Tuning a nanobody against an ABM domain-containing protein

The starting design is a 121-residue nanobody, modelled against a helical stretch and neighbouring strands of its target, an ABM domain-containing protein. Every structure and every effect on binding described here comes from computation, not experiment.

Target sequence: MIIIHATFHVNSAEQDTFLEEIQPLIAASRAESGNVFYGLQKDTEKENVYTMVEVWQDIQAVASHNSSEHFTSFSAKAKELLTEPLDVKIFEGQQLNK

Starting binder: EVQLVESGGRLVRTGGSLRLSCAASGFTVETAFMGWFRQAPGKEREVVAAILPVAGPTWHADFVKGRFTISRDNAKNTVYLQMNSLKPEDTAVYYCAARVKLPGKKPRDYWGQGTQVTVSS

Predicted structure:
């Protein structure tokens, strides 16, 4: 499985817009056949910081996600909503518990 | 027109190093999911390494971790595979690949012609 943490540093003036604009991305990403998990998390210690936690079946599923309309459309908008470039970390592993 | 042109494959000795290059045209490498694949005789093609669009985090298959490194030079529109500590089992044709989403079009996969890497004992 591939695990992704994508961290958004959102402009304080754009919080509501960010949360509205990201909902279609979340819904469409969860509908992808290779998606195991896709959920936006808010940092409890940093007011304007969110992390998308993603789990994908394999790296090919990530390739399909990164080329999707819902991803590319949101990524184009995100430049105007963020104060820093998107921070993306990628991991590979398996869920040990069933 | 999207094109990927690999170069750098050759014969090297076990323990040697080699850098593969993939020059891209028709799209910007920063916007695409880019990868290196390999296919040994009688085996299925397998993904070796990938670099994600924009932020550019990299992923490497376990069988090459610590030895191979994918990188991207956006100014040259080129992706590289640095291969160190080469083993005979690394002998394969290496392919550069991209999954490209052009505006108003469906995503498509593009492949280079491949470059042969041969690792001798």
């Amino acid at each position: 499985m591939i695990i992704i943490h994508a961290t958004f540093h959102v402009n304080s003036a754009e919080q509501d817009t960010f949360l509205e604009e990201i909902q279609p991305l979340i819904a469409a990403s969860r509908a992808e056949s290779g998606n195991v998990f896709y959920g936006l998390q808010k940092d409890t210690e940093k007011e304007n910081v969110y992390t998308m936690v993603e789990v994908w079946q394999d790296i090919q599923a990530v390739a399909s996600h990164n080329s999707s309309e819902h991803f590319t459309s949101f990524s184009a908008k995100a430049k105007e909503l963020l104060t820093e470039p998107l921070d993306v970390k990628i991991f590979e592993g398996q869920q040990l518990n069933k | 027109e999207v094109q990927l042109v690999e170069s750098g494959g050759r014969l090297v000795r076990t323990g040697g190093s080699l850098r593969l290059s993939c020059a891209a045209s028709g799209f910007t490498v920063e916007t695409a999911f880019m990868g290196w694949f390999r296919q040994a005789p009688g085996k299925e093609r397998e993904v070796v390494a990938a670099i994600l669009p924009v932020a550019g985090p990299t992923w490497h298959a376990d069988f090459v971790k610590g030895r191979f490194t994918i990188s991207r030079d956006n100014a040259k529109n080129t992706v590289y595979l640095q291969m160190n500590s080469l083993k005979p089992e690394d002998t394969a044709v290496y392919y550069c690949a991209a999954r490209v989403k052009l505006p108003g079009k469906k995503p498509r996969d593009y492949w280079g012609q491949g470059t042969q890497v041969t690792v001798s004992s």

Numbering runs sequentially along each chain, not by an antibody scheme. Of the binder's three recognition loops, CDR1 sets Phe33 against target Ile59, Val62 and Ala63. CDR2 reaches the strands at target Ile2, Val88, Ile90 and Glu92, while CDR3 meets the helical surface from target Ala63 to Glu69. Each round mutates the best binder so far, called the baseline.

Problem 1. Binder Arg99, in CDR3, touches target Ala63 and Ser67 and hydrogen-bonds to Ser64. Would R99H help or hurt predicted binding?

Solution. Hurt. The variant has no reliable modelled pose, perhaps because histidine lacks arginine's reach and steady positive charge.

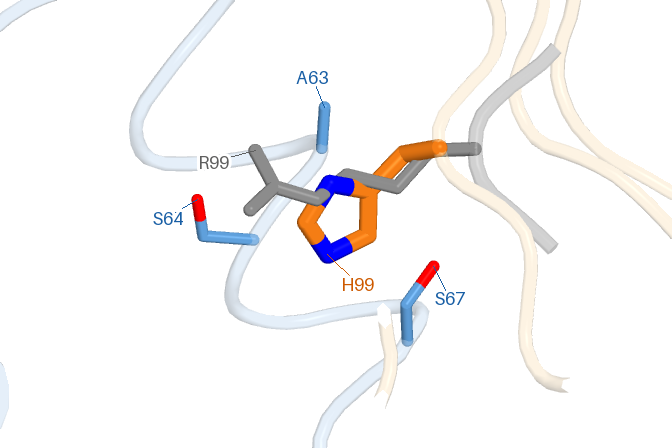
R99H near target Ala63, Ser64 and Ser67, with the old side chain gray, the new one orange and target residues blue. The close-ups each come from a single predicted structure, whose polar contacts are dashed; only those that persist from model to model count as bonds in the text.

Problem 2. Binder Thr58, in CDR2, grazes target Ile90. Is T58W bad news for binding?

Solution. Yes, predicted binding suffers, and the binder's placement becomes uncertain. Tryptophan may be too bulky for this spot.

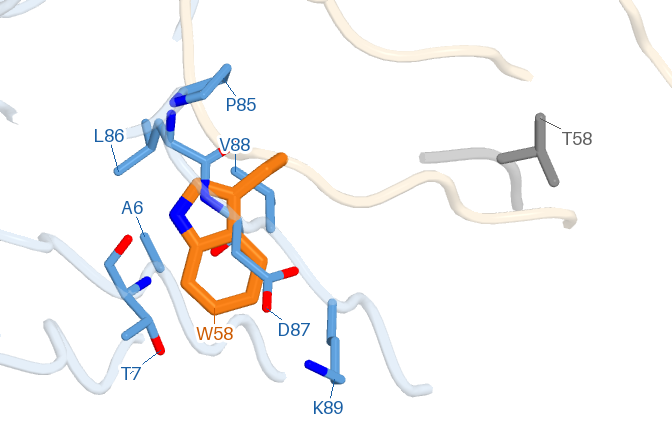
T58W overlaid on the baseline pose, near target Leu86, Asp87, Val88 and Lys89.

Problem 3. R99N replaces the arginine lying against target Ala63, Ser64 and Ser67. Is the prediction a better binder, a worse one or an equivalent?

Solution. A worse one, with no dependable pose. Asparagine can form hydrogen bonds but is probably too short to stand in for arginine.

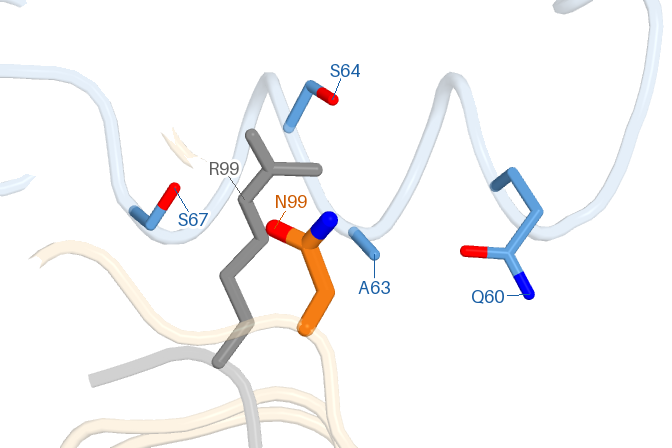
R99N with target Gln60, Ala63, Ser64 and Ser67.

Problem 4. Binder Leu52, in CDR2, rests against target Val62 and Ile90. Would L52K be a step backward?

Solution. Yes, predicted binding worsens, and no clear pose emerges. Burying a charge between two hydrophobic side chains is likely costly.

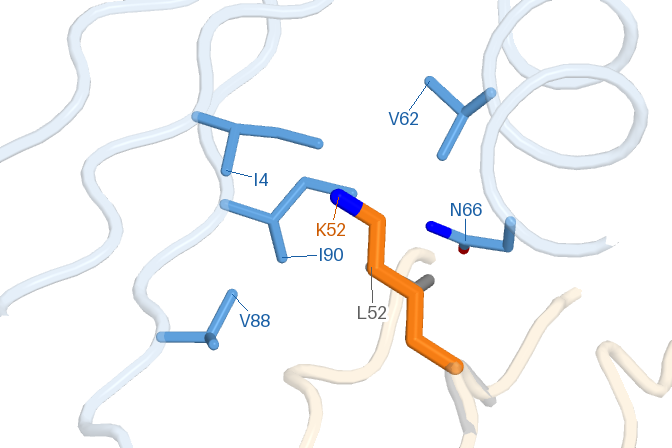
L52K overlaid on the baseline pose, near target Val62, Val88 and Ile90.

Problem 5. Binder Val100, in CDR3, makes no consistent target contact. Is V100L better, worse or the same as the baseline?

Solution. Far better, by prediction, and V100L joins the baseline. Leu100 only brushes target Ser67, but binder Lys101 now packs against target Glu69. So little direct contact suggests an indirect benefit, perhaps through the shape of the loop.

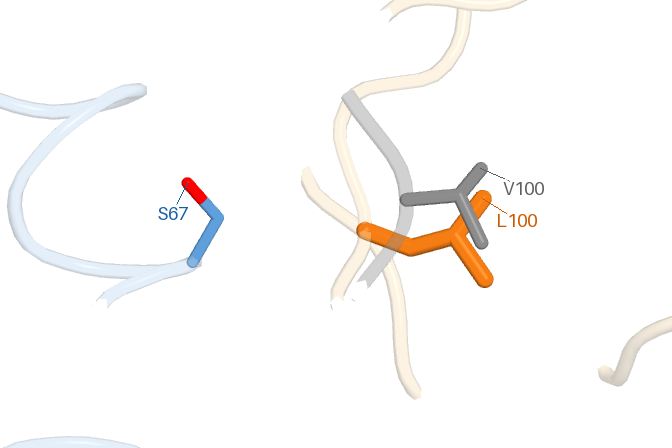
V100L with target Ser67.

Problem 6. Binder Arg99 now touches target Ala63, Ser64 and Ser67, hydrogen-bonding to Ser67. Would R99H help or hurt in this setting?

Solution. Hurt: predicted binding falls sharply, leaving no trustworthy pose. The arginine seems to matter with either neighbour at position 100.

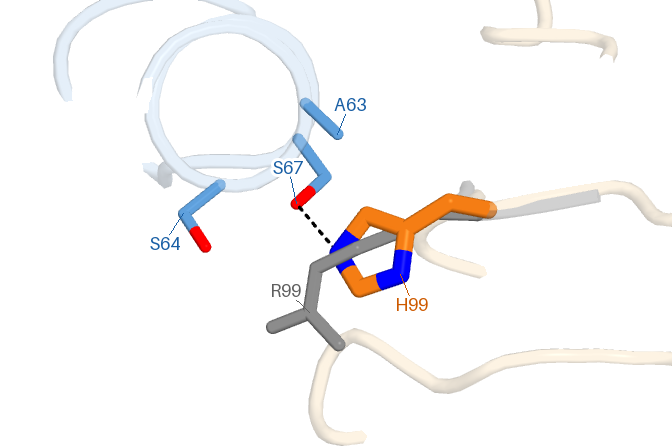
R99H with target Ala63, Ser64 and Ser67.

Problem 7. Binder Trp59, in CDR2, lies against target Ile2, Ile59 and Glu92, hydrogen-bonding to the glutamate. Is W59K bad news?

Solution. Yes, predicted binding suffers greatly, and the pose is unresolved. Lysine could in principle pair with the glutamate, but probably cannot replace a broad ring over two isoleucines.

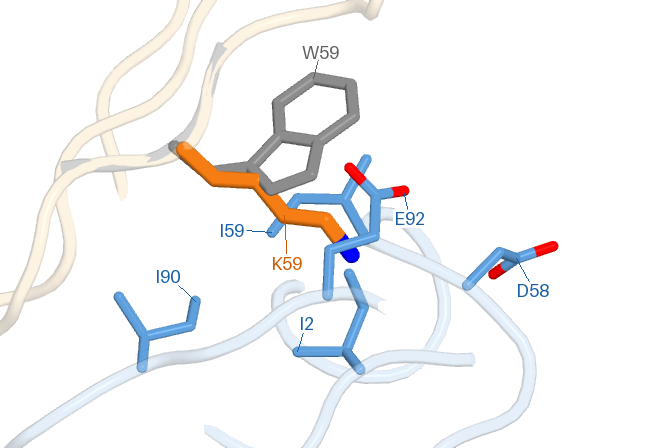
W59K overlaid on the baseline pose, near target Ile2, Ile59 and Glu92.

Problem 8. Binder Lys101, in CDR3, touches target Thr72 and forms a salt bridge with Glu69. Evaluate K101R: better, worse or equivalent?

Solution. Equivalent in predicted binding, so lysine stays. Arginine touches target Glu69 without the salt bridge or the Thr72 contact, suggesting that neither is essential.

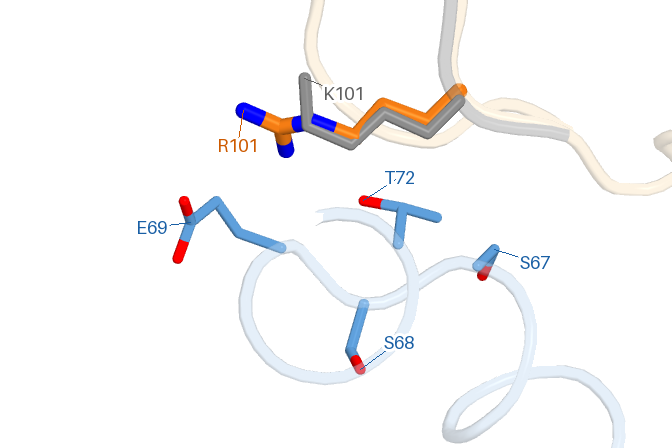
K101R with target Ser67, Ser68, Glu69 and Thr72.

Problem 9. W59P replaces the tryptophan that meets target Ile2, Ile59 and Glu92. Would it be a step backward?

Solution. Yes, predicted binding worsens greatly, with no settled pose. Like lysine, proline lacks the aromatic surface, and it also cannot donate a hydrogen bond.

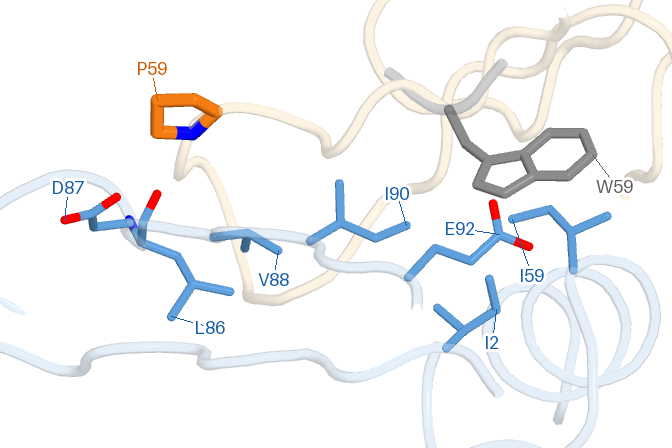
W59P overlaid on the baseline pose, near target Ile2, Ile59, Ile90 and Glu92.

Problem 10. Binder Asp109, in CDR3, has no lasting contact with the target. Is D109W better, worse or the same?

Solution. Better in predicted binding, so the baseline becomes V100L/D109W. Trp109 reaches target Ala63, plausibly extending the nonpolar contact around that helical residue.

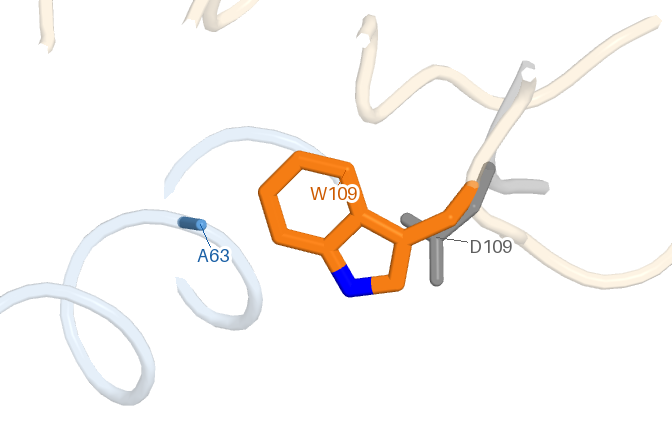
D109W with target Ala63.

Problem 11. Binder Leu100 lightly touches target Ser67. Would L100F help or hurt?

Solution. Neither, really: predicted binding is about level, and leucine stays. Phenylalanine makes the same glancing contact, so either of these larger hydrophobic residues seems to serve.

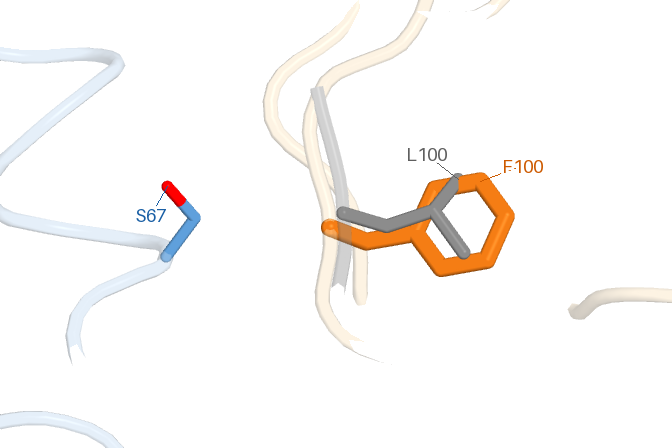
L100F with target Ser67.

Problem 12. Binder Thr58 only skims target Ile90. Is T58F bad news for binding?

Solution. Yes, predicted binding suffers. Phenylalanine skims the same residue, so the contacts do not explain the loss, though both aromatics tried here fare worse than threonine.

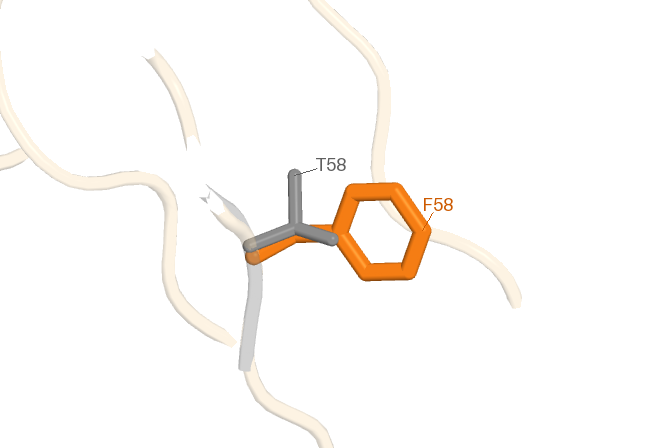
T58F, with no target residue close enough to be drawn.

Problem 13. Binder Pro57, in CDR2, sits against target Val88 and Ile90. Does P57D give a better, worse or equivalent binder?

Solution. A far worse one, by prediction. Asp57 keeps only target Val88, while binder Leu52 loses target Val62 and binder Ala55 loses target Val88. A charge probably suits this hydrophobic strand poorly, and removing proline may loosen the loop.

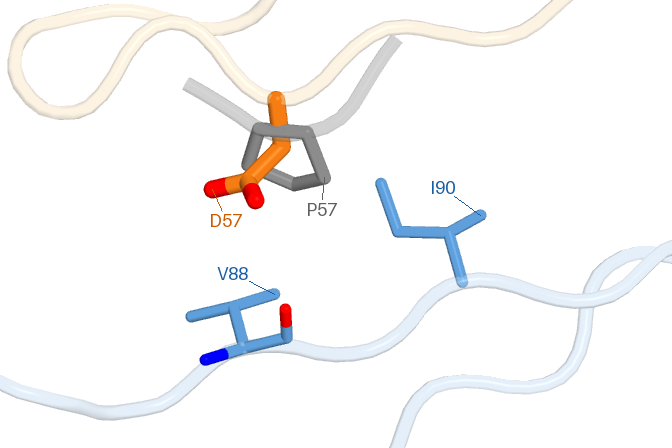
P57D with target Val88 and Ile90.

Problem 14. Binder Arg99 touches target Ala63 and hydrogen-bonds to Ser67. Would R99Y be a step backward?

Solution. Yes, a large one in predicted binding. Tyrosine touches target Ala63, Ser64 and Ser67 but lacks the hydrogen bond. Binder Trp59 trades target Ile2 for Ile90, binder Pro57 loses target Ile90, and binder Lys65 loses its salt bridge to target Glu92. Packing alone apparently cannot replace arginine, and the wider interface seems to shift.

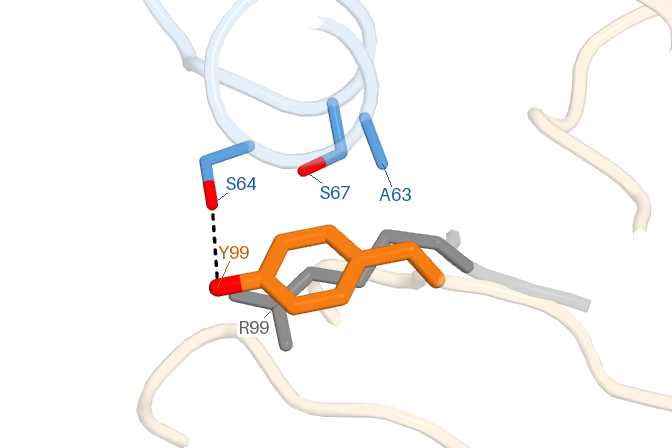
R99Y with target Ala63, Ser64 and Ser67.

Problem 15. Binder Phe33 covers target Ile59, Val62 and Ala63. Is F33V better, worse or the same as the baseline?

Solution. Worse, by prediction. Valine touches target Ala63 and Asn66 but loses Ile59 and Val62, and binder Ala55 parts from target Val88. Valine is probably too small to span the patch.

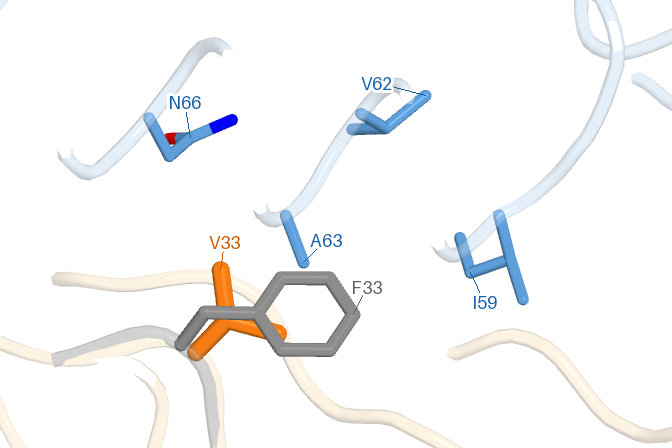
F33V with target Ile59, Val62, Ala63 and Asn66.

Problem 16. F33N puts an amide in place of the ring on target Ile59, Val62 and Ala63. Would it help or hurt?

Solution. Hurt: predicted binding drops steeply, with no convincing pose. A small polar group is likely a poor partner for these nonpolar residues.

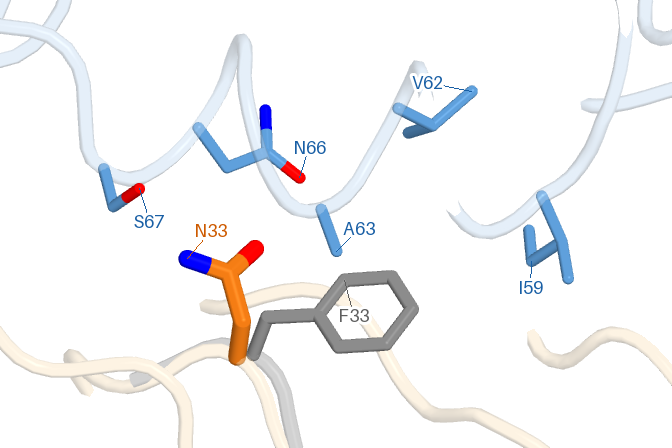
F33N overlaid on the baseline pose, near target Ile59, Val62 and Ala63.

Problem 17. F33M swaps the ring on target Ile59, Val62 and Ala63 for a flexible hydrophobic chain. Is that bad news?

Solution. Yes, predicted binding suffers, although methionine reaches the same residues. The contacts alone do not explain this, but the ring's flat, rigid shape may matter.

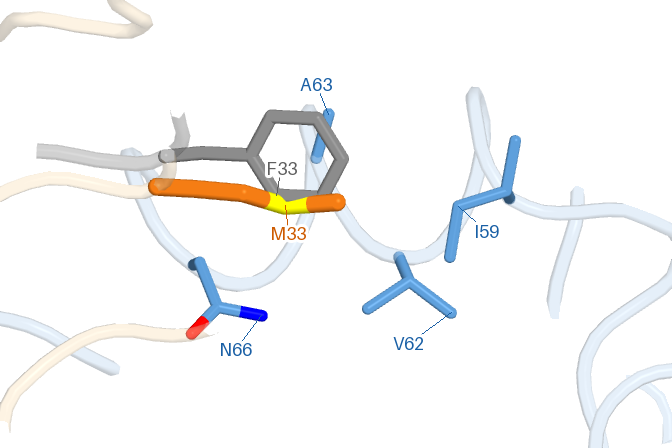
F33M with target Ile59, Val62, Ala63 and Asn66.

Problem 18. F33R brings a long, charged side chain to the position touching target Ile59, Val62 and Ala63. Is the binder better, worse or equivalent?

Solution. Far worse in predicted binding, and it cannot be placed reliably. Both polar replacements cost more than either hydrophobic one, suggesting that this patch needs a nonpolar partner.

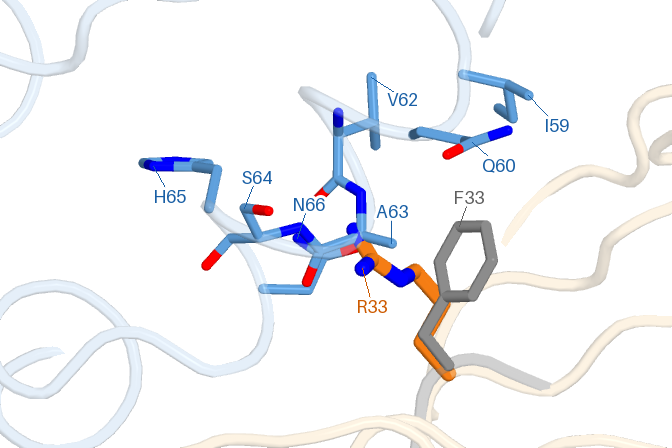
F33R overlaid on the baseline pose, near target Ile59, Val62, Ala63 and Asn66.

Problem 19. Binder Leu100 makes only faint contact with target Ser67. With Trp109 in place, would L100V be a step backward?

Solution. Yes, predicted binding worsens greatly, and valine again has no consistent target contact. The larger side chain still matters alongside Trp109, perhaps by supporting CDR3.

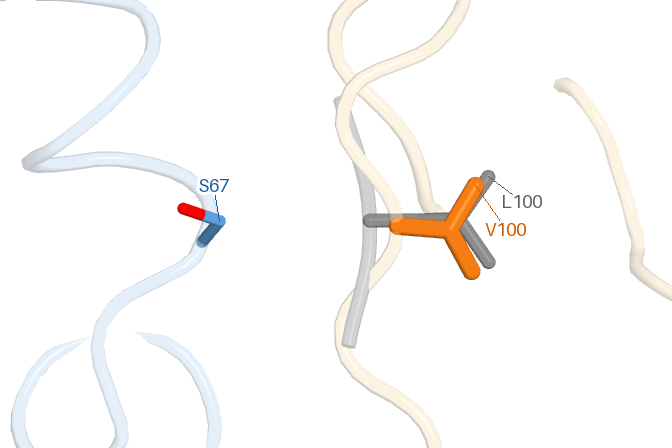
L100V with target Ser67.

The best design is V100L/D109W, which has a confidently modelled interface and is predicted to bind far better than the start.

Final binder: EVQLVESGGRLVRTGGSLRLSCAASGFTVETAFMGWFRQAPGKEREVVAAILPVAGPTWHADFVKGRFTISRDNAKNTVYLQMNSLKPEDTAVYYCAARLKLPGKKPRWYWGQGTQVTVSS

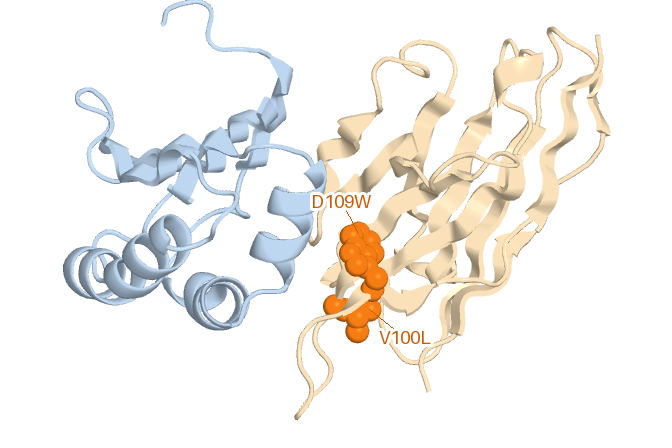
The whole final complex, with the target pale blue, the binder pale orange and the V100L/D109W side chains as orange spheres.

Against this target, the predictions favor hydrophobic cover across the helical surface and strands. On the binder, that means aromatic Phe33 over target Ile59, Val62 and Ala63, nonpolar Leu52 and Pro57 around target Ile90, and Trp59 combining broad packing with a hydrogen bond to target Glu92. In CDR3 they favor Arg99 hydrogen-bonding to a target serine, leucine or phenylalanine at 100, and Trp109 against target Ala63, while position 101 accepts lysine or arginine.

The predictions argue against polar or charged replacements on the hydrophobic patches, aromatics at binder position 58, valine at 100, and giving up the binder's Phe33, Trp59 or Arg99.